A tryptophan on a beta strand is the landmark of this site on the Vigna disease resistance protein RPM1. Small side chains lie beside it, and a lysine and an arginine form a basic patch nearby.

Target sequence: MDSLKGALGGNPCLRSLWIGKMDAECFPNEGLLPLSLTSLAISHCRNLKELDYKGLHQLSSLKTLSLCLCSNLQCLPEEGLPKSVSYLEIGECPLLKERCQKEGGKDWKKIAHIVTVKIW

Starting nanobody: QVQLVESGGGLVQAGGSLRLSCAASRSNIIVFVMGWYRQAPGKQRELVADIDYGGSADYADSVKGRFTIARDNAKNTAYLQMNSLKPEDTAVYYCNAFLYFGGFRLLWGQGTQVTVSS

Modelled complex:
């Protein structure tokens, strides 16, 4: 089942969204996700290489971001994540885990301010 | 707490069949994705098959046509039917699930040995 159907179904009050097993290499397109979203989980997206800042930037209510088993996800956006994000989990994303290491990780500066960061 | 309970592994001769089972320890939750990865000694863990709650399944090329994944959403249980087994299928098979329980969570089982003798 396409995990985007619920998010795109015209429900402007949708707060939590799981995106899984998606084939796209870049996600989310600008304007795709509802602005009311507070929690986003992306899992099992093996072809996903990049997160698109333009699609994330507008999510001013987003508090929680979870990225799991996205084995080809290479880095966080150059512009960082929405300022509202206070919980970030990165699980079983080996390329991104390397980028987000506190010692020498090129993306550490993009997440160092986040209240809760779990990388595993 | 939610745990994954695995069963069904063992020793089998080439050409034989095994059926793996993986159940989430709670039945009143939505498990978005369930599946199996496998790891042979000295190799990286690799996808075998996974299936979302709507029934959409993906398979590694090496197992297509031989393995079938299915799930029973009422029991939050997935099944991997492994037919026409080959010695190269020998590995520890780890059940995996992505679900919501006090937050989004990725869980792994403890692993089930499958050994295929020639």
């Amino acid at each position: 089942m396409d995990s985007l159907k619920g998010a795109l179904g015209g429900n402007p009050c949708l707060r939590s969204l799981w995106i899984g097993k998606m084939d796209a290499e870049c996600f989310p397109n600008e304007g795709l996700l509802p602005l009311s979203l507070t929690s986003l989980a992306i899992s099992h997206c093996r072809n996903l290489k990049e997160l698109d800042y333009k699609g994330l930037h507008q999510l001013s209510s987003l508090k929680t971001l979870s990225l799991c088993l996205c084995s080809n996800l290479q880095c966080l956006p150059e512009e960082g994540l929405p300022k509202s994000v206070s919980y970030l989990e990165i699980g079983e994303c080996p390329l991104l885990k390397e980028r987000c290491q506190k010692e020498g990780g090129k993306d550490w500066k993009k997440i160092a301010h986040i209240v809760t960061v779990k990388i595993w | 707490q939610v745990q994954l309970v695995e069963s069904g592994g063992g020793l089998v001769q080439a050409g034989g069949s095994l059926r793996l089972s993986c159940a989430a320890s709670r039945s009143n939750i939505i498990v978005f994705v369930m599946g199996w990865y496998r790891q042979a000694p000295g190799k990286q863990r690799e996808l075998v098959a996974d299936i979302d709650y709507g029934g959409s399944a993906d398979y590694a090329d090496s197992v297509k046509g031989r393995f079938t994944i299915a799930r029973d959403n009422a029991k939050n249980t997935a099944y991997l039917q492994m037919n026409s087994l080959k010695p190269e299928d020998t590995a520890v098979y780890y059940c995996n699930a992505f679900l919501y329980f006090g937050g989004f969570r990725l869980l792994w089982g403890q692993g089930t040995q499958v050994t295929v003798s020639s």

All structures and binding effects here were predicted by computation rather than measured. Numbering is sequential along each chain, without an antibody scheme.

Initially, binder F32, V33, F98 and F104 surrounded that tryptophan, target W18. CDR2 aspartates faced target K21 and R46, while binder L106 and W108 met target L69 and E92. Each design was built from and compared with the best so far, the working design.

## Design 1: Y53I

Binder Y53, in CDR2, had no consistent target contact. The predicted effect of Y53I was positive, and it entered the working design. Isoleucine found no steady partner either, so the contacts leave the gain unexplained.

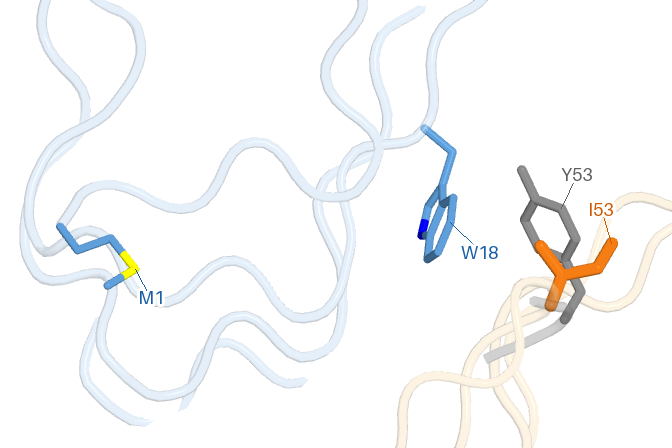
Y53I near target M1 and W18, with the old side chain gray, the new one orange and target residues blue. Each close-up shows one of several predicted models, with close polar atoms joined by dashes; the discussion ignores those that don't recur across predictions.

## Design 2: F98Q

F98Q replaced a CDR3 ring lying against target W18, A41, S43 and C68. It was computed to be strongly unfavorable. No reliable pose emerged, probably because a flexible, polar amide could not replace the ring's broad nonpolar surface.

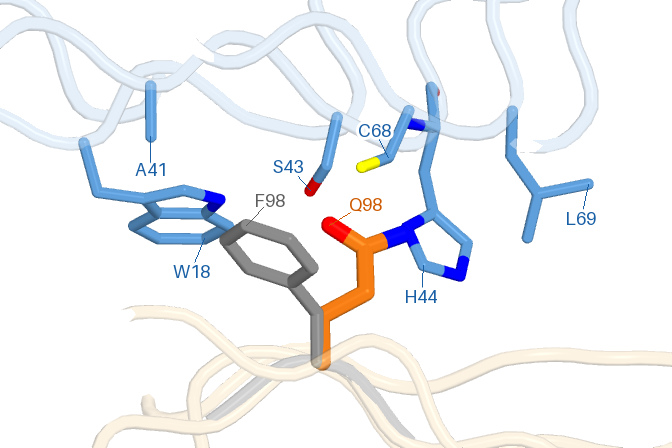
F98Q overlaid on the earlier pose, near target W18, A41, S43 and C68.

## Design 3: I29A and D52S

Binder I29, in CDR1, lacked steady contacts, while D52, in CDR2, touched target K21. Together, I29A and D52S were computed to be favorable, and both were kept. S52 still touched K21 and hydrogen-bonded to target D2. A neutral hydroxyl may suit that acidic neighbor, though neither edit was tested alone.

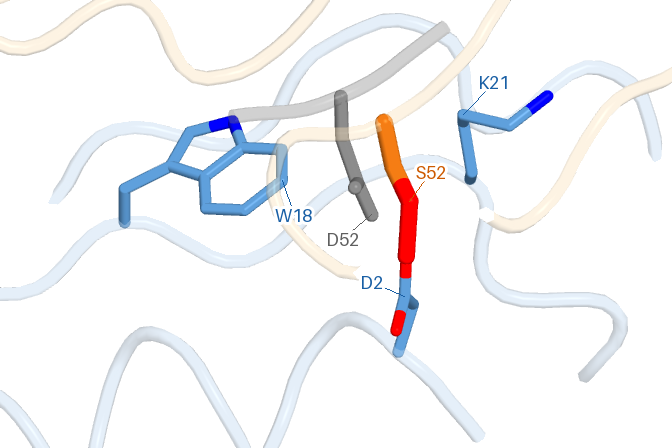
D52S with target D2, W18 and K21.

## Design 4: S52W

S52W enlarged the serine contacting target D2 and K21. The predicted effect was strongly negative. Tryptophan left D2 to lie against target W18, G20, K21 and H44, and binder N96 lost its hydrogen bond to H44. The bulky ring probably crowded its neighbors.

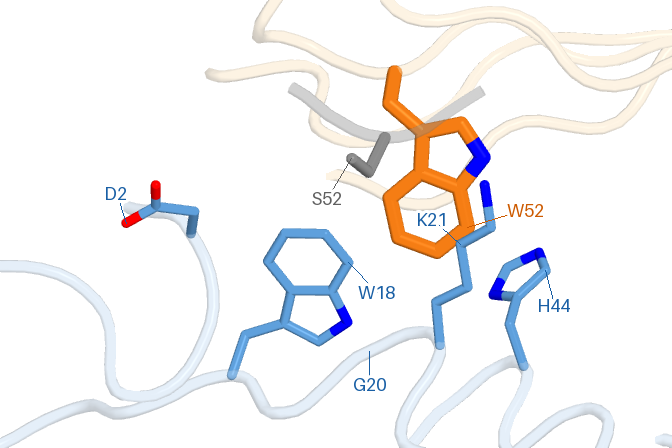
S52W among target D2, W18, K21 and H44.

## Design 5: S52D and F101Y

S52D reverted the same serine, and F101Y altered a CDR3 residue without steady contacts. The predicted effect was neutral. D52 retained target K21 but lost target D2, suggesting that this hydrogen bond was dispensable, unless F101Y compensated.

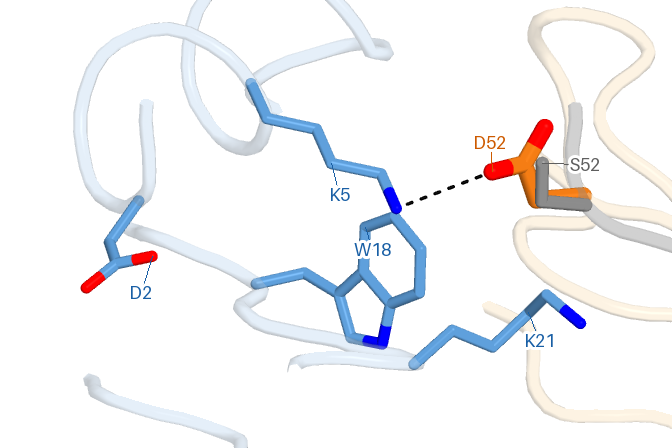
S52D beside target D2 and K21.

## Design 6: G55I and L106F

Binder G55, in CDR2, had no regular partner, whereas L106, in CDR3, nestled against target C68, L69, E92 and W120. G55I with L106F was computed to be highly unfavorable. F106 traded C68 and E92 for target H44, and binder S52 and N96 lost their hydrogen bonds. The ring may have fitted poorly, or losing glycine may have strained CDR2.

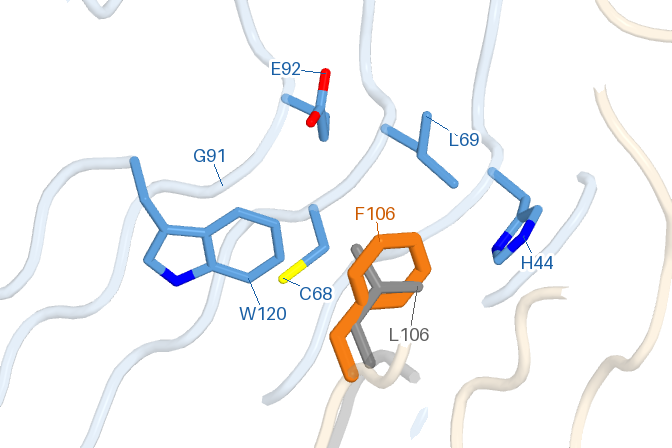
L106F among target H44, C68, L69 and W120.

## Design 7: I53T, D58G and L106S

Binder I53 grazed target D2 and W18, D58 formed salt bridges with target K21 and R46, and L106 covered the patch around target L69. I53T, D58G and L106S had a strongly negative predicted effect. The binder could not be placed reliably, plausibly because charge pairing and nonpolar contact were removed together.

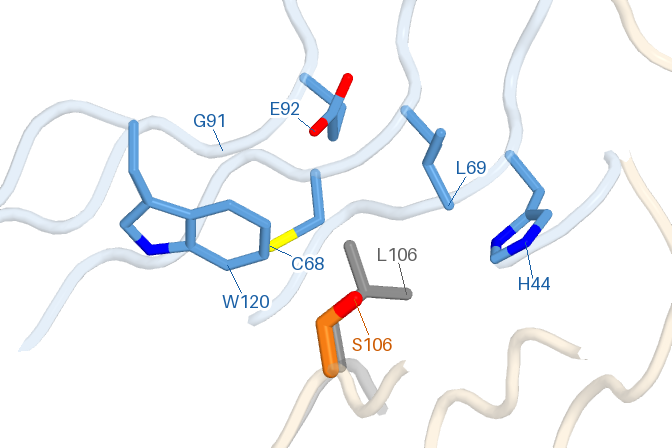
L106S near target C68, L69, E92 and W120.

## Design 8: D50S and D58N

D50S and D58N neutralized two CDR2 acids, both paired with target K21 and the latter also with target R46. The predicted effect was negative. The binder adopted another pose, with S50 hydrogen-bonding to the backbone of target G31 and N58 brushing that residue. The acids likely helped orient the nanobody.

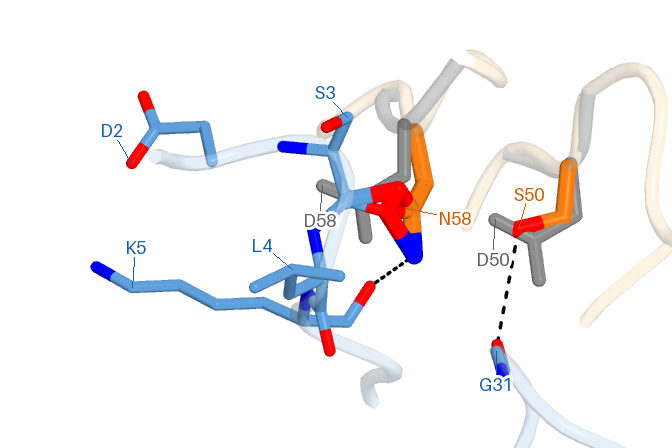
D50S and D58N near target D2, K5 and G31, with the old binder overlaid on the new pose.

## Design 9: N96Q, Y100F and L106I

In CDR3, N96 hydrogen-bonded to target H44, Y100 had no steady contact, and L106 occupied its patch. N96Q, Y100F and L106I were computed to be very unfavorable. Q96 preserved the bond and reached target L69, but I106 lost target L69 and E92, and binder W108 also left L69. Altered length and branching may have spoiled a close fit.

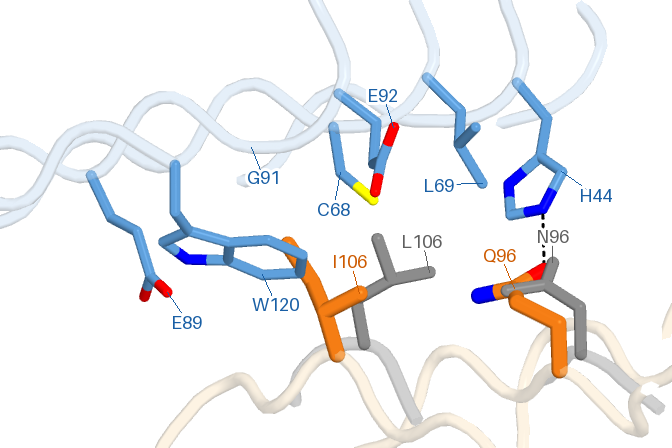
N96Q and L106I with target H44, L69, E92 and W120.

## Design 10: S56K, A57I and R105Q

Binder S56, in CDR2, skimmed target D2 and K21, while neighboring A57 and CDR3's R105 lacked steady contacts. The predicted effect of S56K, A57I and R105Q was positive, and all three joined the working design. K56 lay against target M1 and K21, and I57 grazed K21. Added contact perhaps outweighed repulsion between the lysines, but no single edit can be credited.

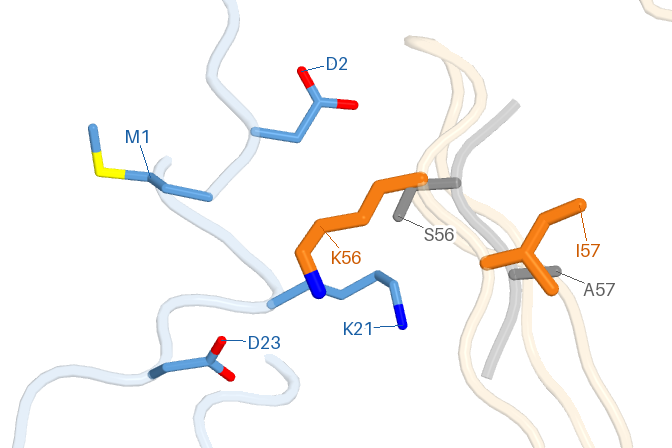
S56K and A57I near target M1, D2 and K21.

## Design 11: D50Q and L106F

Binder D50 now bridged target K21 and R46, and L106 still met target C68, L69, E92 and W120. Combining D50Q with L106F was computed to be strongly unfavorable. No dependable pose remained, which could reflect lost charge, added bulk or both.

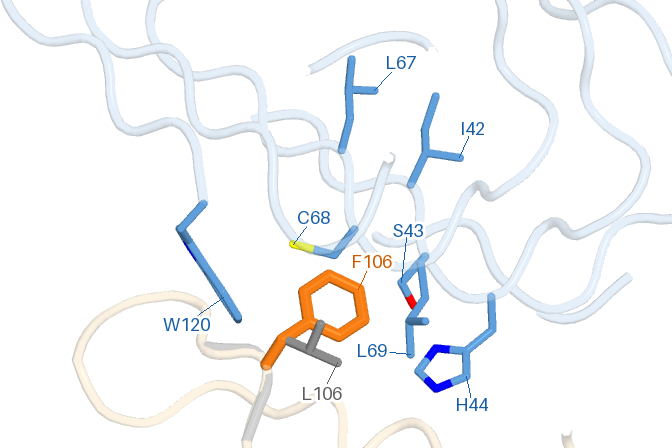
L106F overlaid on the earlier pose, near target C68, L69 and W120.

## Design 12: D50N and F98W

D50N neutralized the same acid, while F98W enlarged the ring between target W18 and C68. The predicted effect was sharply negative. The binder's placement became uncertain. Asparagine cannot form salt bridges, and tryptophan may have been too large here.

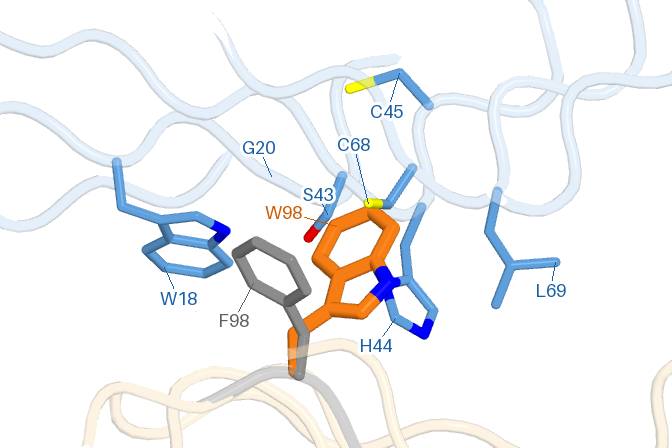
F98W overlaid on the earlier pose, among target W18, S43, H44 and C68.

## Design 13: F98L and L106I

F98L and L106I reshaped the CDR3 pair spanning target W18 to W120. They were computed to be highly unfavorable. L98 retained only target W18, I106 only target C68 and L69, and binder W108 lost its hydrogen bond to target E92. Being hydrophobic was apparently insufficient without a matching shape.

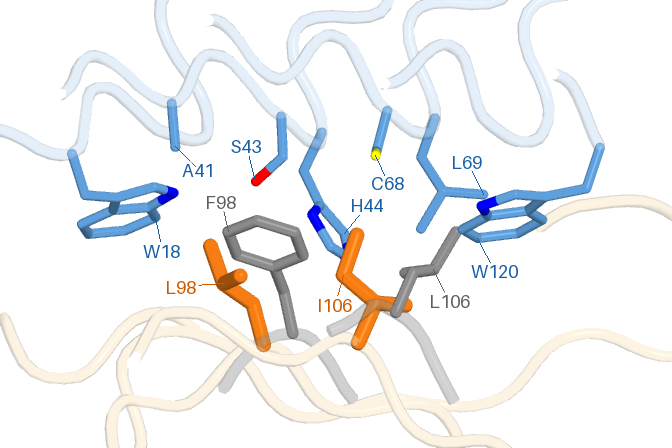
F98L and L106I with target W18, C68, L69 and W120.

## Design 14: F104I

Binder F104, in CDR3, rested against target L8 and A41. F104I was computed to be roughly neutral and was not kept. Isoleucine made only glancing contacts, and binder F32 and F98 gained partners while framework R45 lost a salt bridge to target E92. Gains and losses may have balanced.

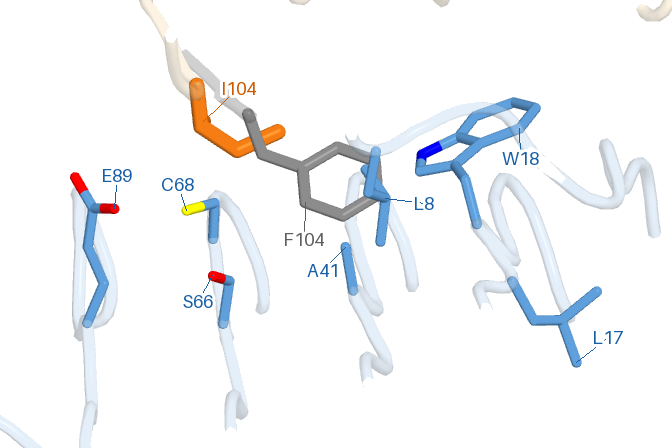
F104I near target L8, A41, S66 and E89.

## Design 15: F32G, V33N and D50E

In CDR1, F32 touched target L4 and W18, and V33 touched target W18, K21 and H44. Binder D50 paired with the basic patch. F32G, V33N and D50E had a large negative predicted effect. No convincing pose formed. Stripping nonpolar cover from W18 is a likely cause, although the longer acid may have contributed.

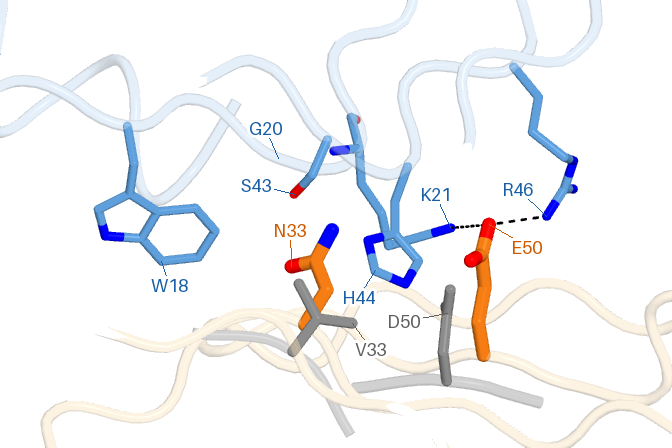
V33N and D50E with target W18, K21, H44 and R46.

## Design 16: S52D, K56I and F101Y

Binder S52 bonded to target D2, K56 contacted target M1 and K21, and F101 had no steady partner. S52D, K56I and F101Y were computed to be unfavorable. D52 touched target W18 and K21, while I56 kept only K21. Releasing the target's first residues may explain the cost.

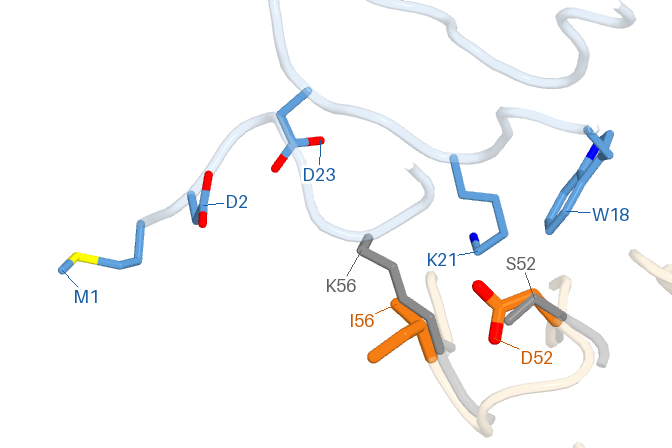
S52D and K56I near target M1, D2, W18 and K21.

## Design 17: S52D and K56I

S52D and K56I again replaced the partners of target D2 and M1, this time without F101Y. The predicted effect was negative. Both contacts disappeared, although D52 gained a salt bridge to target K5. Since S52D was tolerated in design 5, K56I or the combination seems the likelier cause.

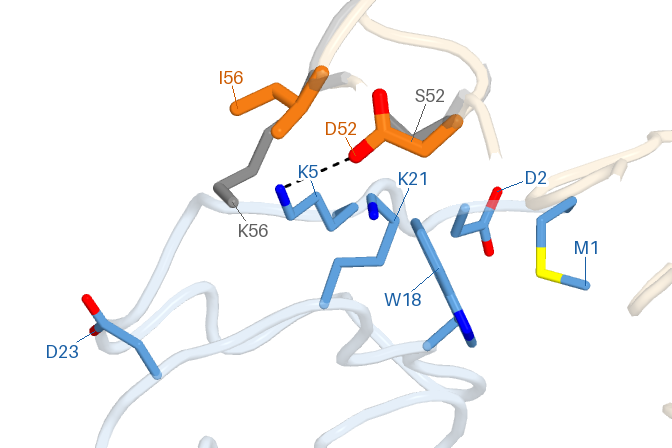
S52D and K56I with target M1, D2, K5 and K21.

## Design 18: D58Y

D58Y replaced an acid bridging target K21 and R46. The edit was computed to be unfavorable. Tyrosine leaned against R46, but both bridges vanished, as did the one from binder D50 to R46. This patch appears to prefer complementary charge to aromatic contact.

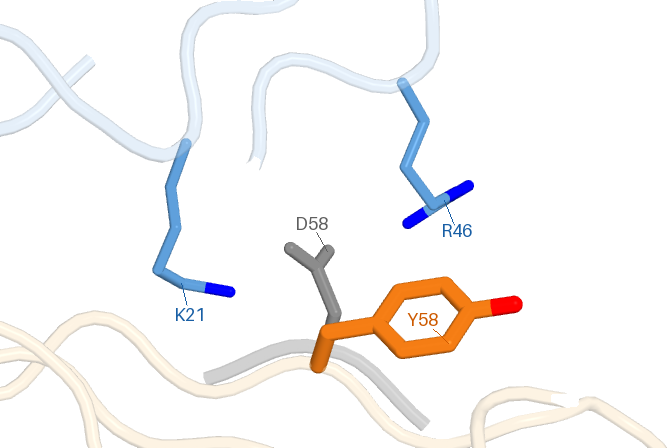
D58Y beside target K21 and R46.

## Design 19: V33W and K56N

Binder V33 sat among target W18, K21 and H44, and K56 reached target M1 and K21. For V33W with K56N, the predicted effect was strongly negative. No trustworthy pose resulted. Tryptophan probably overfilled the valine's space, though K56N may share responsibility.

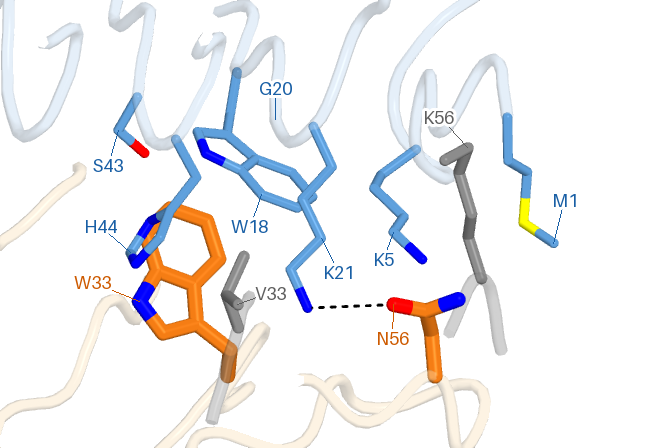
V33W and K56N with target M1, W18, K21 and H44.

## What the predictions favor

Design 10 was the best overall, computed to be far more favorable than the start. It carried I29A, D52S, Y53I, S56K, A57I and R105Q.

Final sequence: QVQLVESGGGLVQAGGSLRLSCAASRSNAIVFVMGWYRQAPGKQRELVADISIGGKIDYADSVKGRFTIARDNAKNTAYLQMNSLKPEDTAVYYCNAFLYFGGFQLLWGQGTQVTVSS

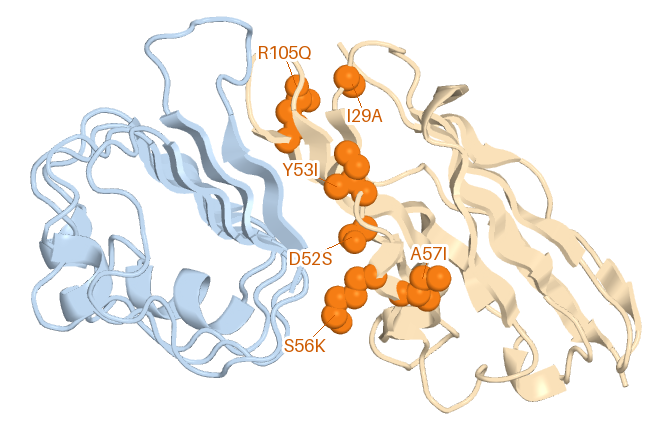
The final complex, with the target pale blue, the binder pale orange and side chains changed from the start as orange spheres.

The predictions favor a closely fitted nonpolar core: binder F32, V33 and F98 around target W18, and L106 against target C68, L69 and W120. Binder N96 and W108 add hydrogen bonds to target H44 and E92, respectively. Aspartates at binder 50 and 58 suit target K21 and R46.

At the edge, the predictions favor a small residue at binder 52, isoleucine over tyrosine at 53, and K56 together with I57 and Q105, while position 104 tolerates isoleucine. They argue against neutralizing the acid pair, placing bulky rings at 33 or 52, and reshaping F98 or L106 even conservatively, though several of these warnings rest on combined edits.